# Computed variants of an antibody Fv against an HTH araC/xylS-type domain

## The starting design and how it sits

The target is an HTH araC/xylS-type domain-containing protein from Gammaproteobacteria; domains of this family typically bind DNA. The binder is an antibody Fv, a heavy chain (H:) paired with a light chain (L:). Every structure and outcome below is computed, not measured, so real binding may differ.

Target sequence: MRIAKPHQDELVQKVQKWLELHFHEQFSIEDLAQQFNVTLRTLIRHFNSALNLPPNRYLQAIRIEAAQKRLEETEHSIDVIMQAVGYQDPSSFRRLFRKKTGLTPLEYRRRFSRRL

Starting design, H: then L:: VH: QVQLVQSGAEVKKPGASVKVSCKASGYTFTDYDMHWVRQAPGQGLEWMGTIDPDDGYTNYAQKFQGRVSMTRDTSTSTVYMELSSLRYEDTAVYYCARLRYVLVFTGGSYYSFGDSYWGQGTLVTVSS VL: QSVLTQPASVSGSPGQSITISCTGTSSDILLLNSLSWYQQHPGKAPKLMIYEVNKRASGVSSRFSGSKSGNTASLTISGLQAEDEADYYCFSVAGINLFVFGGGTKLTVL

Predicted complex (target, then binder):
């Protein structure tokens, strides 16, 4: 995310790099903590300290950013984009997208699409 | 119409706690963050924190971390701000505000939307 | 500590133009184009005047304008009127879901 301050937390950096490649997959934050050999509480503490965001909200942010990019650059349907960035429920995705960006996915595409 | 109606003025002793309420109406309560801002007599505005009413996620200014707790009740569309271990310098007007501060990154730039709705303010006086 | 620094006071005569500055202690805060200006009359809640650096909120007079250059944002009020006498605050994102007000500037219309 572009508004996050640079930080020196090596655990968070490693998790961020992994999430860049895997954010579209289904996993729990508990599974993520286990993968990096830390407790859930430790992972949350490091993310809050480094980013002022818990891991689940960080994942939401990068998924929404990925959805924004696909809405701008492709003609794929909203449902296809939703699934491609890791969401399964259309109503929940539309509400979350609007909350995070101020626009519904369709409004966002209409305003910011590079196509037509 | 968007309205934010706060609870009435309070007088507290040092060391006590205060809980100010802010009832929202005229919009979908869980769709917008709520901010708390205070202003001591003759002083500037001071941002205290936010709450996301959808899931209760909060962010607090470092100055208040450990003393402030923001909660909400979605059934009544009401947010609460509780400040503990009160000091004389906590005497202030406390505002809730719906500030639509959404950053949309696109084209190498950020966008925001400018909505601003404020409660009437709640005076909290800390005196012995 | 405030990340946004404003002069404590400014003054002007009716009809003149004045400028209120808001300087970030970190250049990153103003790169976000998230800066807003609020006007506050005594005993009233703040009123949004300018958002996104230079956009006027609904119903705000064209006498109010905002700009940014480098690490400093500016609110300019032209054609000063008595009712412009108020406190003015800049406000911006200071991190993910973190926000900050400037210290405030008292505008006196002489």

Numbering runs sequentially along each chain, not by an antibody scheme.

The heavy chain supplies most of the interface. In CDR-H2, H:Asp52 forms salt bridges with target Arg57 and Lys99, H:Asp55 forms another with Arg57, and H:Tyr57 and H:Asn59 hydrogen-bond at target Asn52. CDR-H3 lays a largely hydrophobic stretch along target Thr101, Tyr108 and Phe112. The light chain contributes mainly L:Ile96, which packs near target Ile3. This design is the first reference; each variant is compared with the reference current at that point.

## H:Val102 to Leu, H:Val104 to Gln, L:Leu98 to Gln

In CDR-H3, H:Val102 packs against target Thr101 and H:Val104 against Tyr108 and Phe112. L:Leu98, in CDR-L3, only grazes Asn52. With all three edits, predicted affinity decreases sharply, and the reference stays. The model gives no trustworthy placement, so new contacts cannot be read. One plausible contributor is polar glutamine replacing valine beside two aromatic residues, though the edits are not separated.

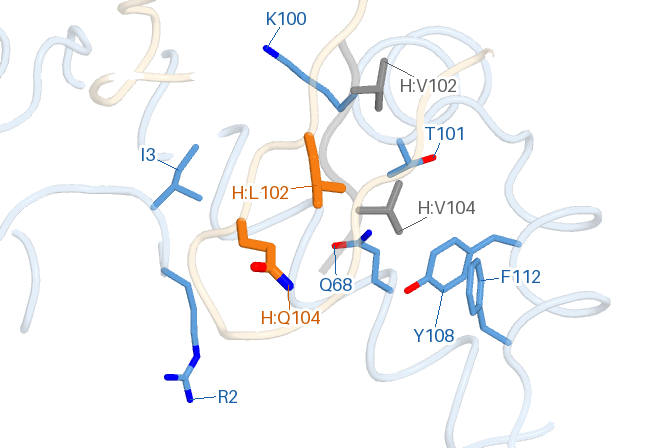
H:Val104 to Gln and H:Val102 to Leu near target Thr101, Tyr108 and Phe112, with the variant laid onto the earlier design's pose; old side chains are gray, new ones orange and target residues blue. Each close-up shows one of several predicted models, with close polar atoms joined by dashes; some don't hold up in repeat predictions, and the text doesn't count them.

## H:Asp55 to Asn, H:Tyr57 to Phe

Both residues sit in CDR-H2. H:Asp55 pairs with target Arg57; H:Tyr57 hydrogen-bonds to the backbone of Asn52 and packs on Pro54 and Arg57. Predicted affinity drops sharply, leaving the reference unchanged. The pose is too uncertain to assign new contacts. Asparagine lacks the charge that pairs with arginine, and phenylalanine lacks tyrosine's hydroxyl; either loss may contribute.

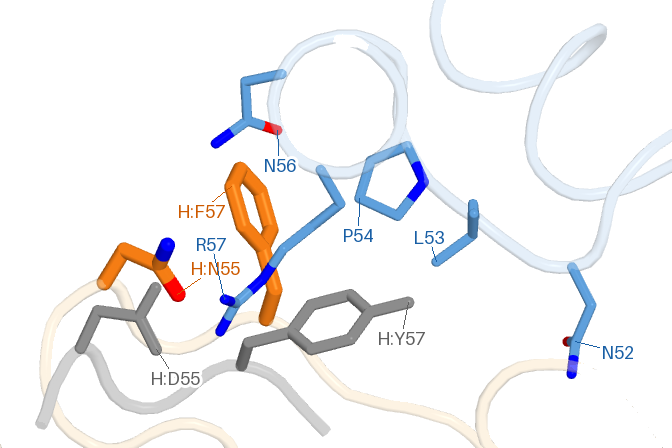
H:Tyr57 to Phe and H:Asp55 to Asn near target Asn52, Pro54 and Arg57.

## H:Tyr57 to Val, H:Tyr110 to Glu

H:Tyr57 holds the CDR-H2 contacts just described, while H:Tyr110, in CDR-H3, packs on target Ile3. The pair brings a large decrease in predicted affinity, and the reference is kept. No reliable contacts emerge for either new residue. Valine is smaller and cannot hydrogen-bond through its side chain, and glutamate is a charged replacement beside isoleucine, so both edits are suspect.

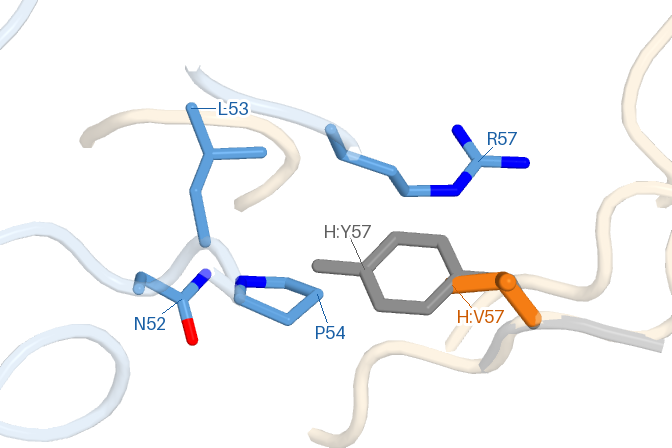
H:Tyr57 to Val near target Asn52, Leu53, Pro54 and Arg57, with the variant laid onto the earlier design's pose.

## H:Tyr57 to Asp, H:Tyr111 to Gln, H:Phe113 to Gln

This variant removes three aromatic rings: H:Tyr57 from CDR-H2, and from CDR-H3 H:Tyr111, which packs on target Phe112, and H:Phe113, which packs on Leu103. Predicted affinity again falls steeply; the reference stands. The modelled placement is unreliable. The shared loss of aromatic surface is a likely factor, but no single edit can be blamed.

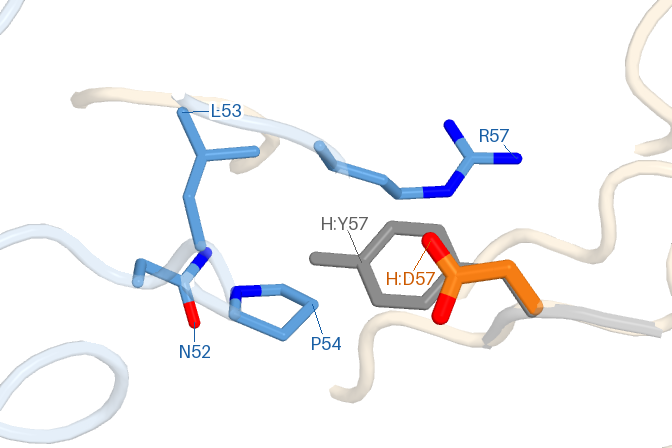
H:Tyr57 to Asp near target Asn52, Leu53, Pro54 and Arg57, with the variant laid onto the earlier design's pose.

## H:Tyr57 to Lys, L:Leu98 to Phe

Here H:Tyr57 changes alongside L:Leu98, whose contact with target Asn52 is slight. The outcome is a sharp decrease in predicted affinity, so neither edit is carried forward. The new contacts remain unresolved. Lysine puts a positive charge where tyrosine packed on positively charged Arg57, which probably does not help.

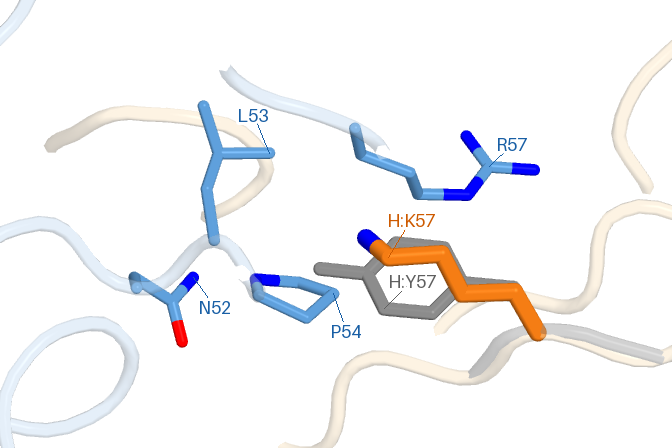
H:Tyr57 to Lys near target Asn52, Leu53, Pro54 and Arg57, with the variant laid onto the earlier design's pose.

## H:Phe105 to Pro, L:Leu98 to Trp

H:Phe105, in CDR-H3, packs on target Arg2; L:Leu98 makes its slight contact with Asn52. Predicted affinity increases, and both edits enter the new reference. The pose shifts: H:Pro105 packs on Glu65, Gln68 and Lys69 and makes a backbone hydrogen bond to Arg2, while H:Thr106 gains packing on Glu73. L:Trp98 has no steady target contact. The compact proline may allow this closer fit, but the edits are not tested apart.

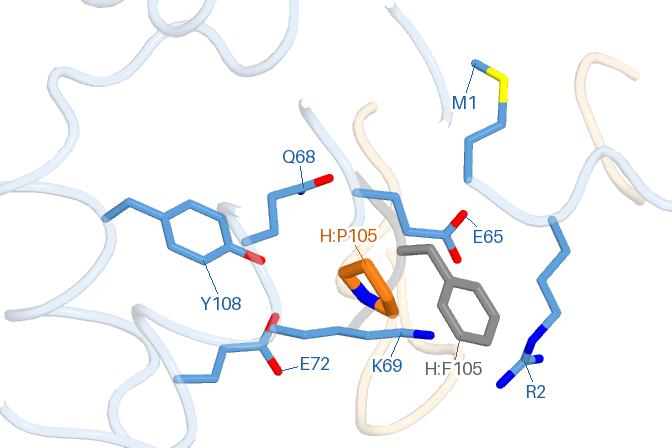
H:Phe105 to Pro near target Arg2, Glu65, Gln68 and Lys69.

## H:Gly108 to Asp, L:Asn33 to Gly

H:Gly108, in CDR-H3, lies at the margin of target Arg2, and L:Asn33, in CDR-L1, has no steady contact. Predicted affinity decreases, and the reference is retained. Yet H:Asp108 packs on Arg2 and forms a salt bridge with it, while L:Gly33 still touches nothing steadily. The contacts therefore do not explain the decline.

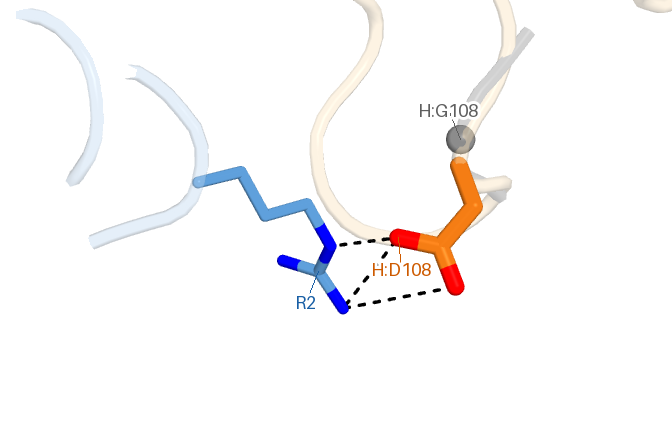
H:Gly108 to Asp near target Arg2.

## H:Gly108 to Asp, H:Ser109 to Tyr, H:Asp115 to Glu

H:Gly108 changes again, now with two CDR-H3 neighbors, H:Ser109 and H:Asp115, that lack steady target contacts. Predicted affinity is essentially unchanged, so the reference remains. H:Tyr109 packs on target Phe112, an apt aromatic pairing, but H:Asp108 has no steady contact this time, nor does H:Glu115. The added packing brings no clear net gain.

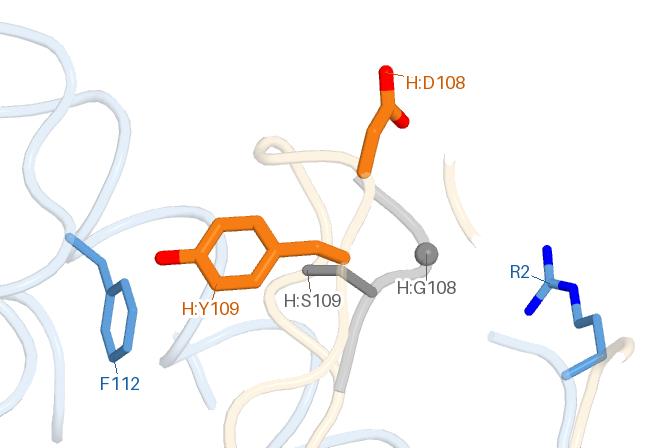
H:Ser109 to Tyr and H:Gly108 to Asp near target Arg2 and Phe112.

## H:Ser109 to Tyr, H:Asp115 to Glu, L:Leu30 to Asp

This variant keeps H:Gly108 and adds an edit at L:Leu30, in CDR-L1. None of the three original residues has a steady target contact. Predicted affinity increases, and all three edits join the reference. H:Tyr109 only brushes target Phe112, and the other two new residues make no steady contact. The interface offers no clear reason, and the gain cannot be assigned to one edit.

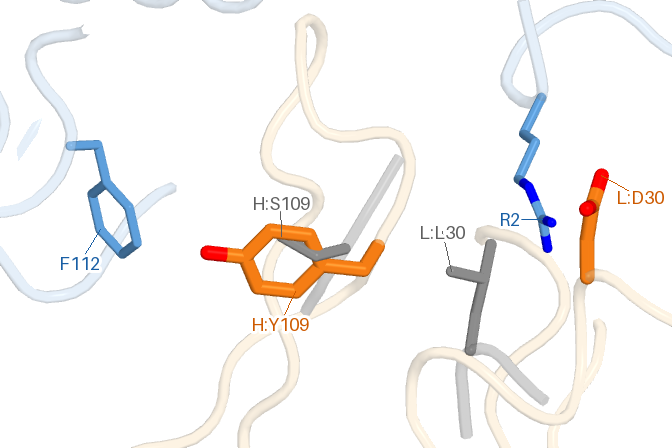
H:Ser109 to Tyr and L:Leu30 to Asp, with target Arg2 and Phe112 drawn.

## H:Asp31 to Glu, H:Tyr57 to Ser

H:Asp31, in CDR-H1, sits at the fringe of target Lys99. H:Tyr57 now packs on Leu53 as well as Pro54 and Arg57, and keeps its hydrogen bond to the Asn52 backbone. Predicted affinity decreases greatly, and the reference holds. H:Glu31 still only skims Lys99, but H:Ser57 has no steady contact, the pose shifts, and H:Thr30 loses its backbone hydrogen bond to Lys99. Serine keeps a hydroxyl but not the ring, suggesting that tyrosine's bulk matters.

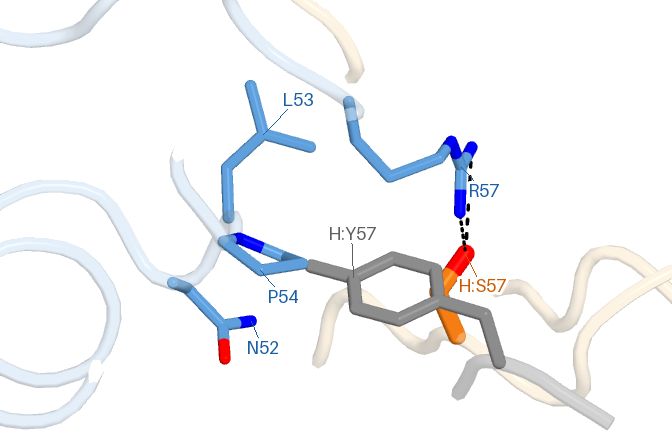
H:Tyr57 to Ser near target Asn52, Leu53, Pro54 and Arg57.

## H:Val102 to Thr, H:Pro105 to Glu, H:Thr106 to Ser

All three sit in CDR-H3. H:Val102 packs on target Thr101, H:Pro105 on Glu65, Gln68 and Lys69, and H:Thr106 on Lys69, Glu72 and Glu73, with backbone and side-chain hydrogen bonds to Glu72. A sharp decrease in predicted affinity follows, and the reference stays. The new arrangement cannot be trusted. Glutamate at 105 may be repelled by nearby Glu65, but the other edits could also contribute.

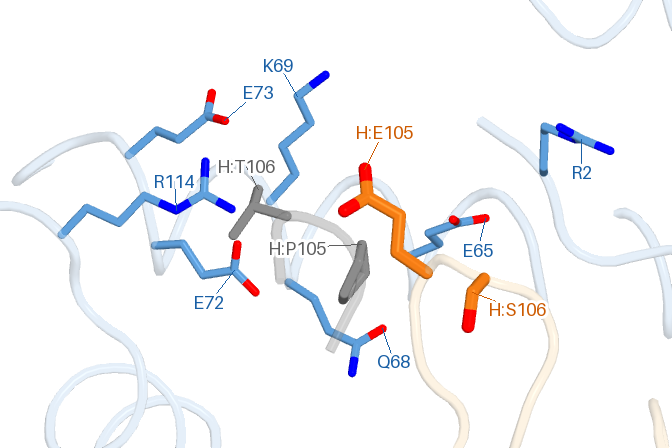
H:Pro105 to Glu and H:Thr106 to Ser near target Glu65, Lys69, Glu72 and Glu73.

## H:Asp31 to Gln, H:Asp55 to Tyr, H:Arg100 to His

H:Asp31 is peripheral, H:Asp55 pairs with target Arg57, and H:Arg100, in CDR-H3, hydrogen-bonds to the backbone of Lys99. Predicted affinity decreases by a large margin; the reference is untouched. No dependable replacement contacts are modelled. Losing the negative charge opposite Arg57 is a reasonable partial explanation.

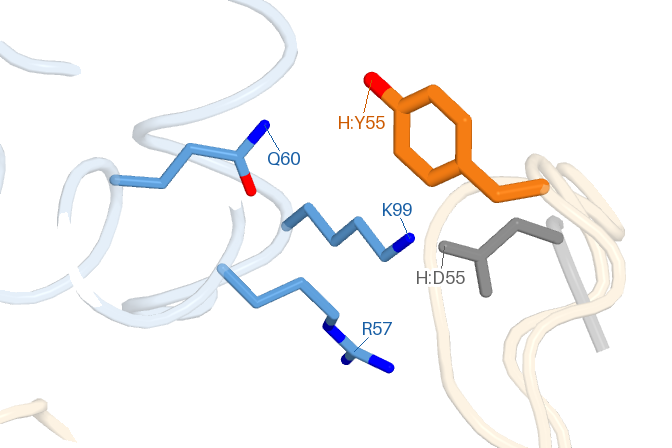
H:Asp55 to Tyr near target Arg57, Gln60 and Lys99.

## H:Arg100 to Thr, H:Tyr111 to Thr, L:Asp30 to Leu

H:Arg100 bonds to the Lys99 backbone, and H:Tyr111 packs on target Leu103, Arg111 and Phe112. L:Asp30, which this variant returns to leucine, has no steady contact. Predicted affinity falls heavily, and the reference is preserved. The model does not settle on a credible interface. Threonine is much smaller than either heavy-chain residue it replaces, so lost reach and packing may contribute.

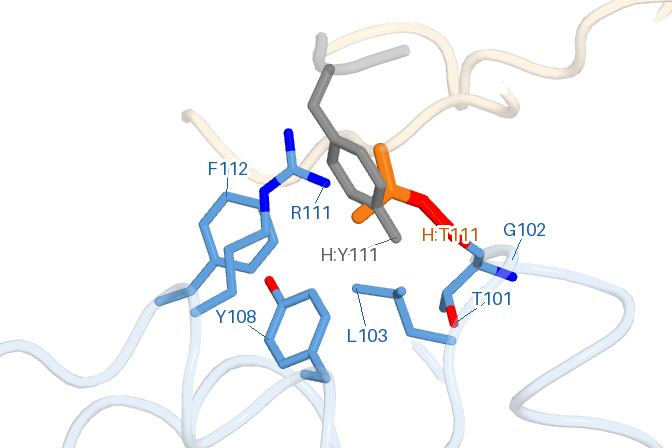
H:Tyr111 to Thr near target Leu103, Arg111 and Phe112.

## H:Asp55 to Glu, H:Asn59 to Phe, H:Thr106 to Ile

H:Asp55 pairs with target Arg57, H:Asn59 hydrogen-bonds to Asn52, and H:Thr106 bonds to Glu72. The combination gives a steep decrease in predicted affinity, leaving the reference in place. Its contacts are unresolved. Phenylalanine and isoleucine cannot make side-chain hydrogen bonds, a likely cost at both sites; the effect of the longer acid at 55 remains unclear.

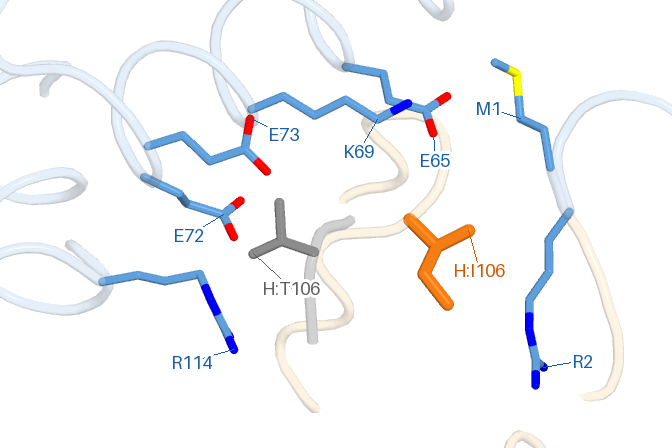
H:Thr106 to Ile near target Lys69, Glu72 and Glu73, with the variant laid onto the earlier design's pose.

## H:Tyr57 to Gly, H:Ser112 to Pro, L:Ile96 to Phe

H:Tyr57 anchors CDR-H2 at target Asn52, H:Ser112, in CDR-H3, lightly meets Arg111, and L:Ile96, in CDR-L3, packs on Ile3. Predicted affinity decreases strongly, and the reference does not change. No new contact can be assigned with confidence. Glycine removes the whole tyrosine side chain, a probable contributor, while the other two effects stay unseparated.

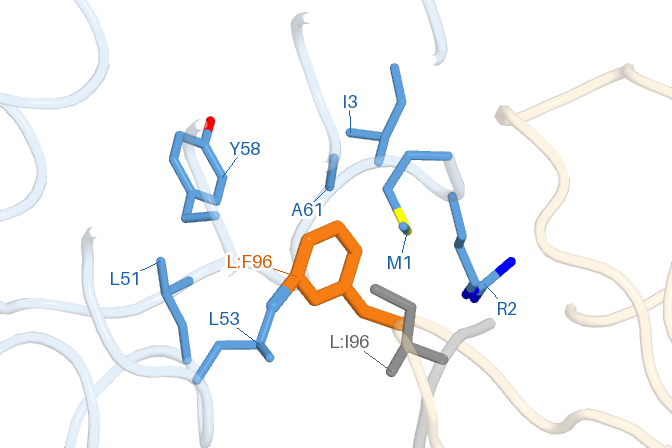
L:Ile96 to Phe near target Ile3 and Leu53.

## The final design

The best design is the reference set by H:Ser109 to Tyr, H:Asp115 to Glu and L:Leu30 to Asp, which also carries H:Phe105 to Pro and L:Leu98 to Trp. Its predicted affinity is far higher than the starting design's, with moderate confidence in the modelled interface.

Final design, H: then L:: VH: QVQLVQSGAEVKKPGASVKVSCKASGYTFTDYDMHWVRQAPGQGLEWMGTIDPDDGYTNYAQKFQGRVSMTRDTSTSTVYMELSSLRYEDTAVYYCARLRYVLVPTGGYYYSFGESYWGQGTLVTVSS VL: QSVLTQPASVSGSPGQSITISCTGTSSDIDLLNSLSWYQQHPGKAPKLMIYEVNKRASGVSSRFSGSKSGNTASLTISGLQAEDEADYYCFSVAGINWFVFGGGTKLTVL

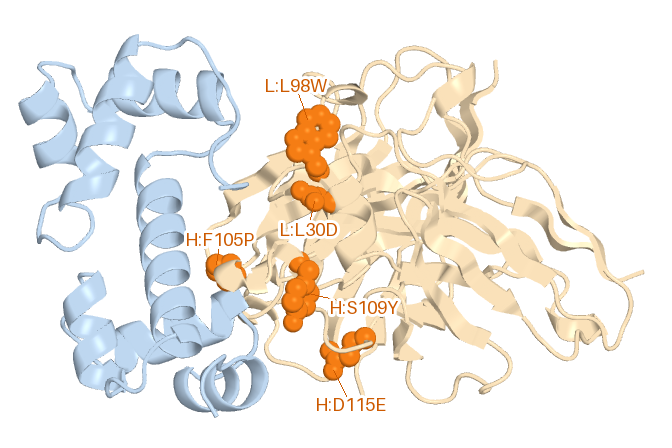
The whole final complex, with the target pale blue, the binder pale orange and side chains that differ from the start shown as orange spheres.

## What this target wants from a binder

The predictions favor a heavy-chain-led interface. In CDR-H2, they favor acids at H:52 and H:55 facing target Arg57 and Lys99; H:Asp52 is never varied, and all replacements at H:55, including glutamate, fail alongside other edits. Tyrosine at H:57 has the broadest support: phenylalanine, valine, aspartate, lysine, serine and glycine all accompany large predicted losses. It combines a ring with a hydrogen bond, and is best left alone. H:Asn59 suits target Asn52, though its one replacement is not isolated.

In CDR-H3, the predictions favor small hydrophobic residues at H:102 and H:104, and aromatic ones at H:111 and H:113, against the surface around target Thr101, Leu103 and Phe112. They also favor compact proline at H:105 and threonine at H:106 beside the Glu65 to Glu73 helix, where added negative charge looks risky. H:Arg100 appears useful for reaching the Lys99 backbone. On the light chain, L:Ile96 fits near target Ile3.

An added contact is not a reliable gain: H:Asp108 forms a salt bridge in a variant that declines. Conversely, the edits at H:109, H:115 and L:30 improve the prediction together with little direct contact, so their separate roles remain open.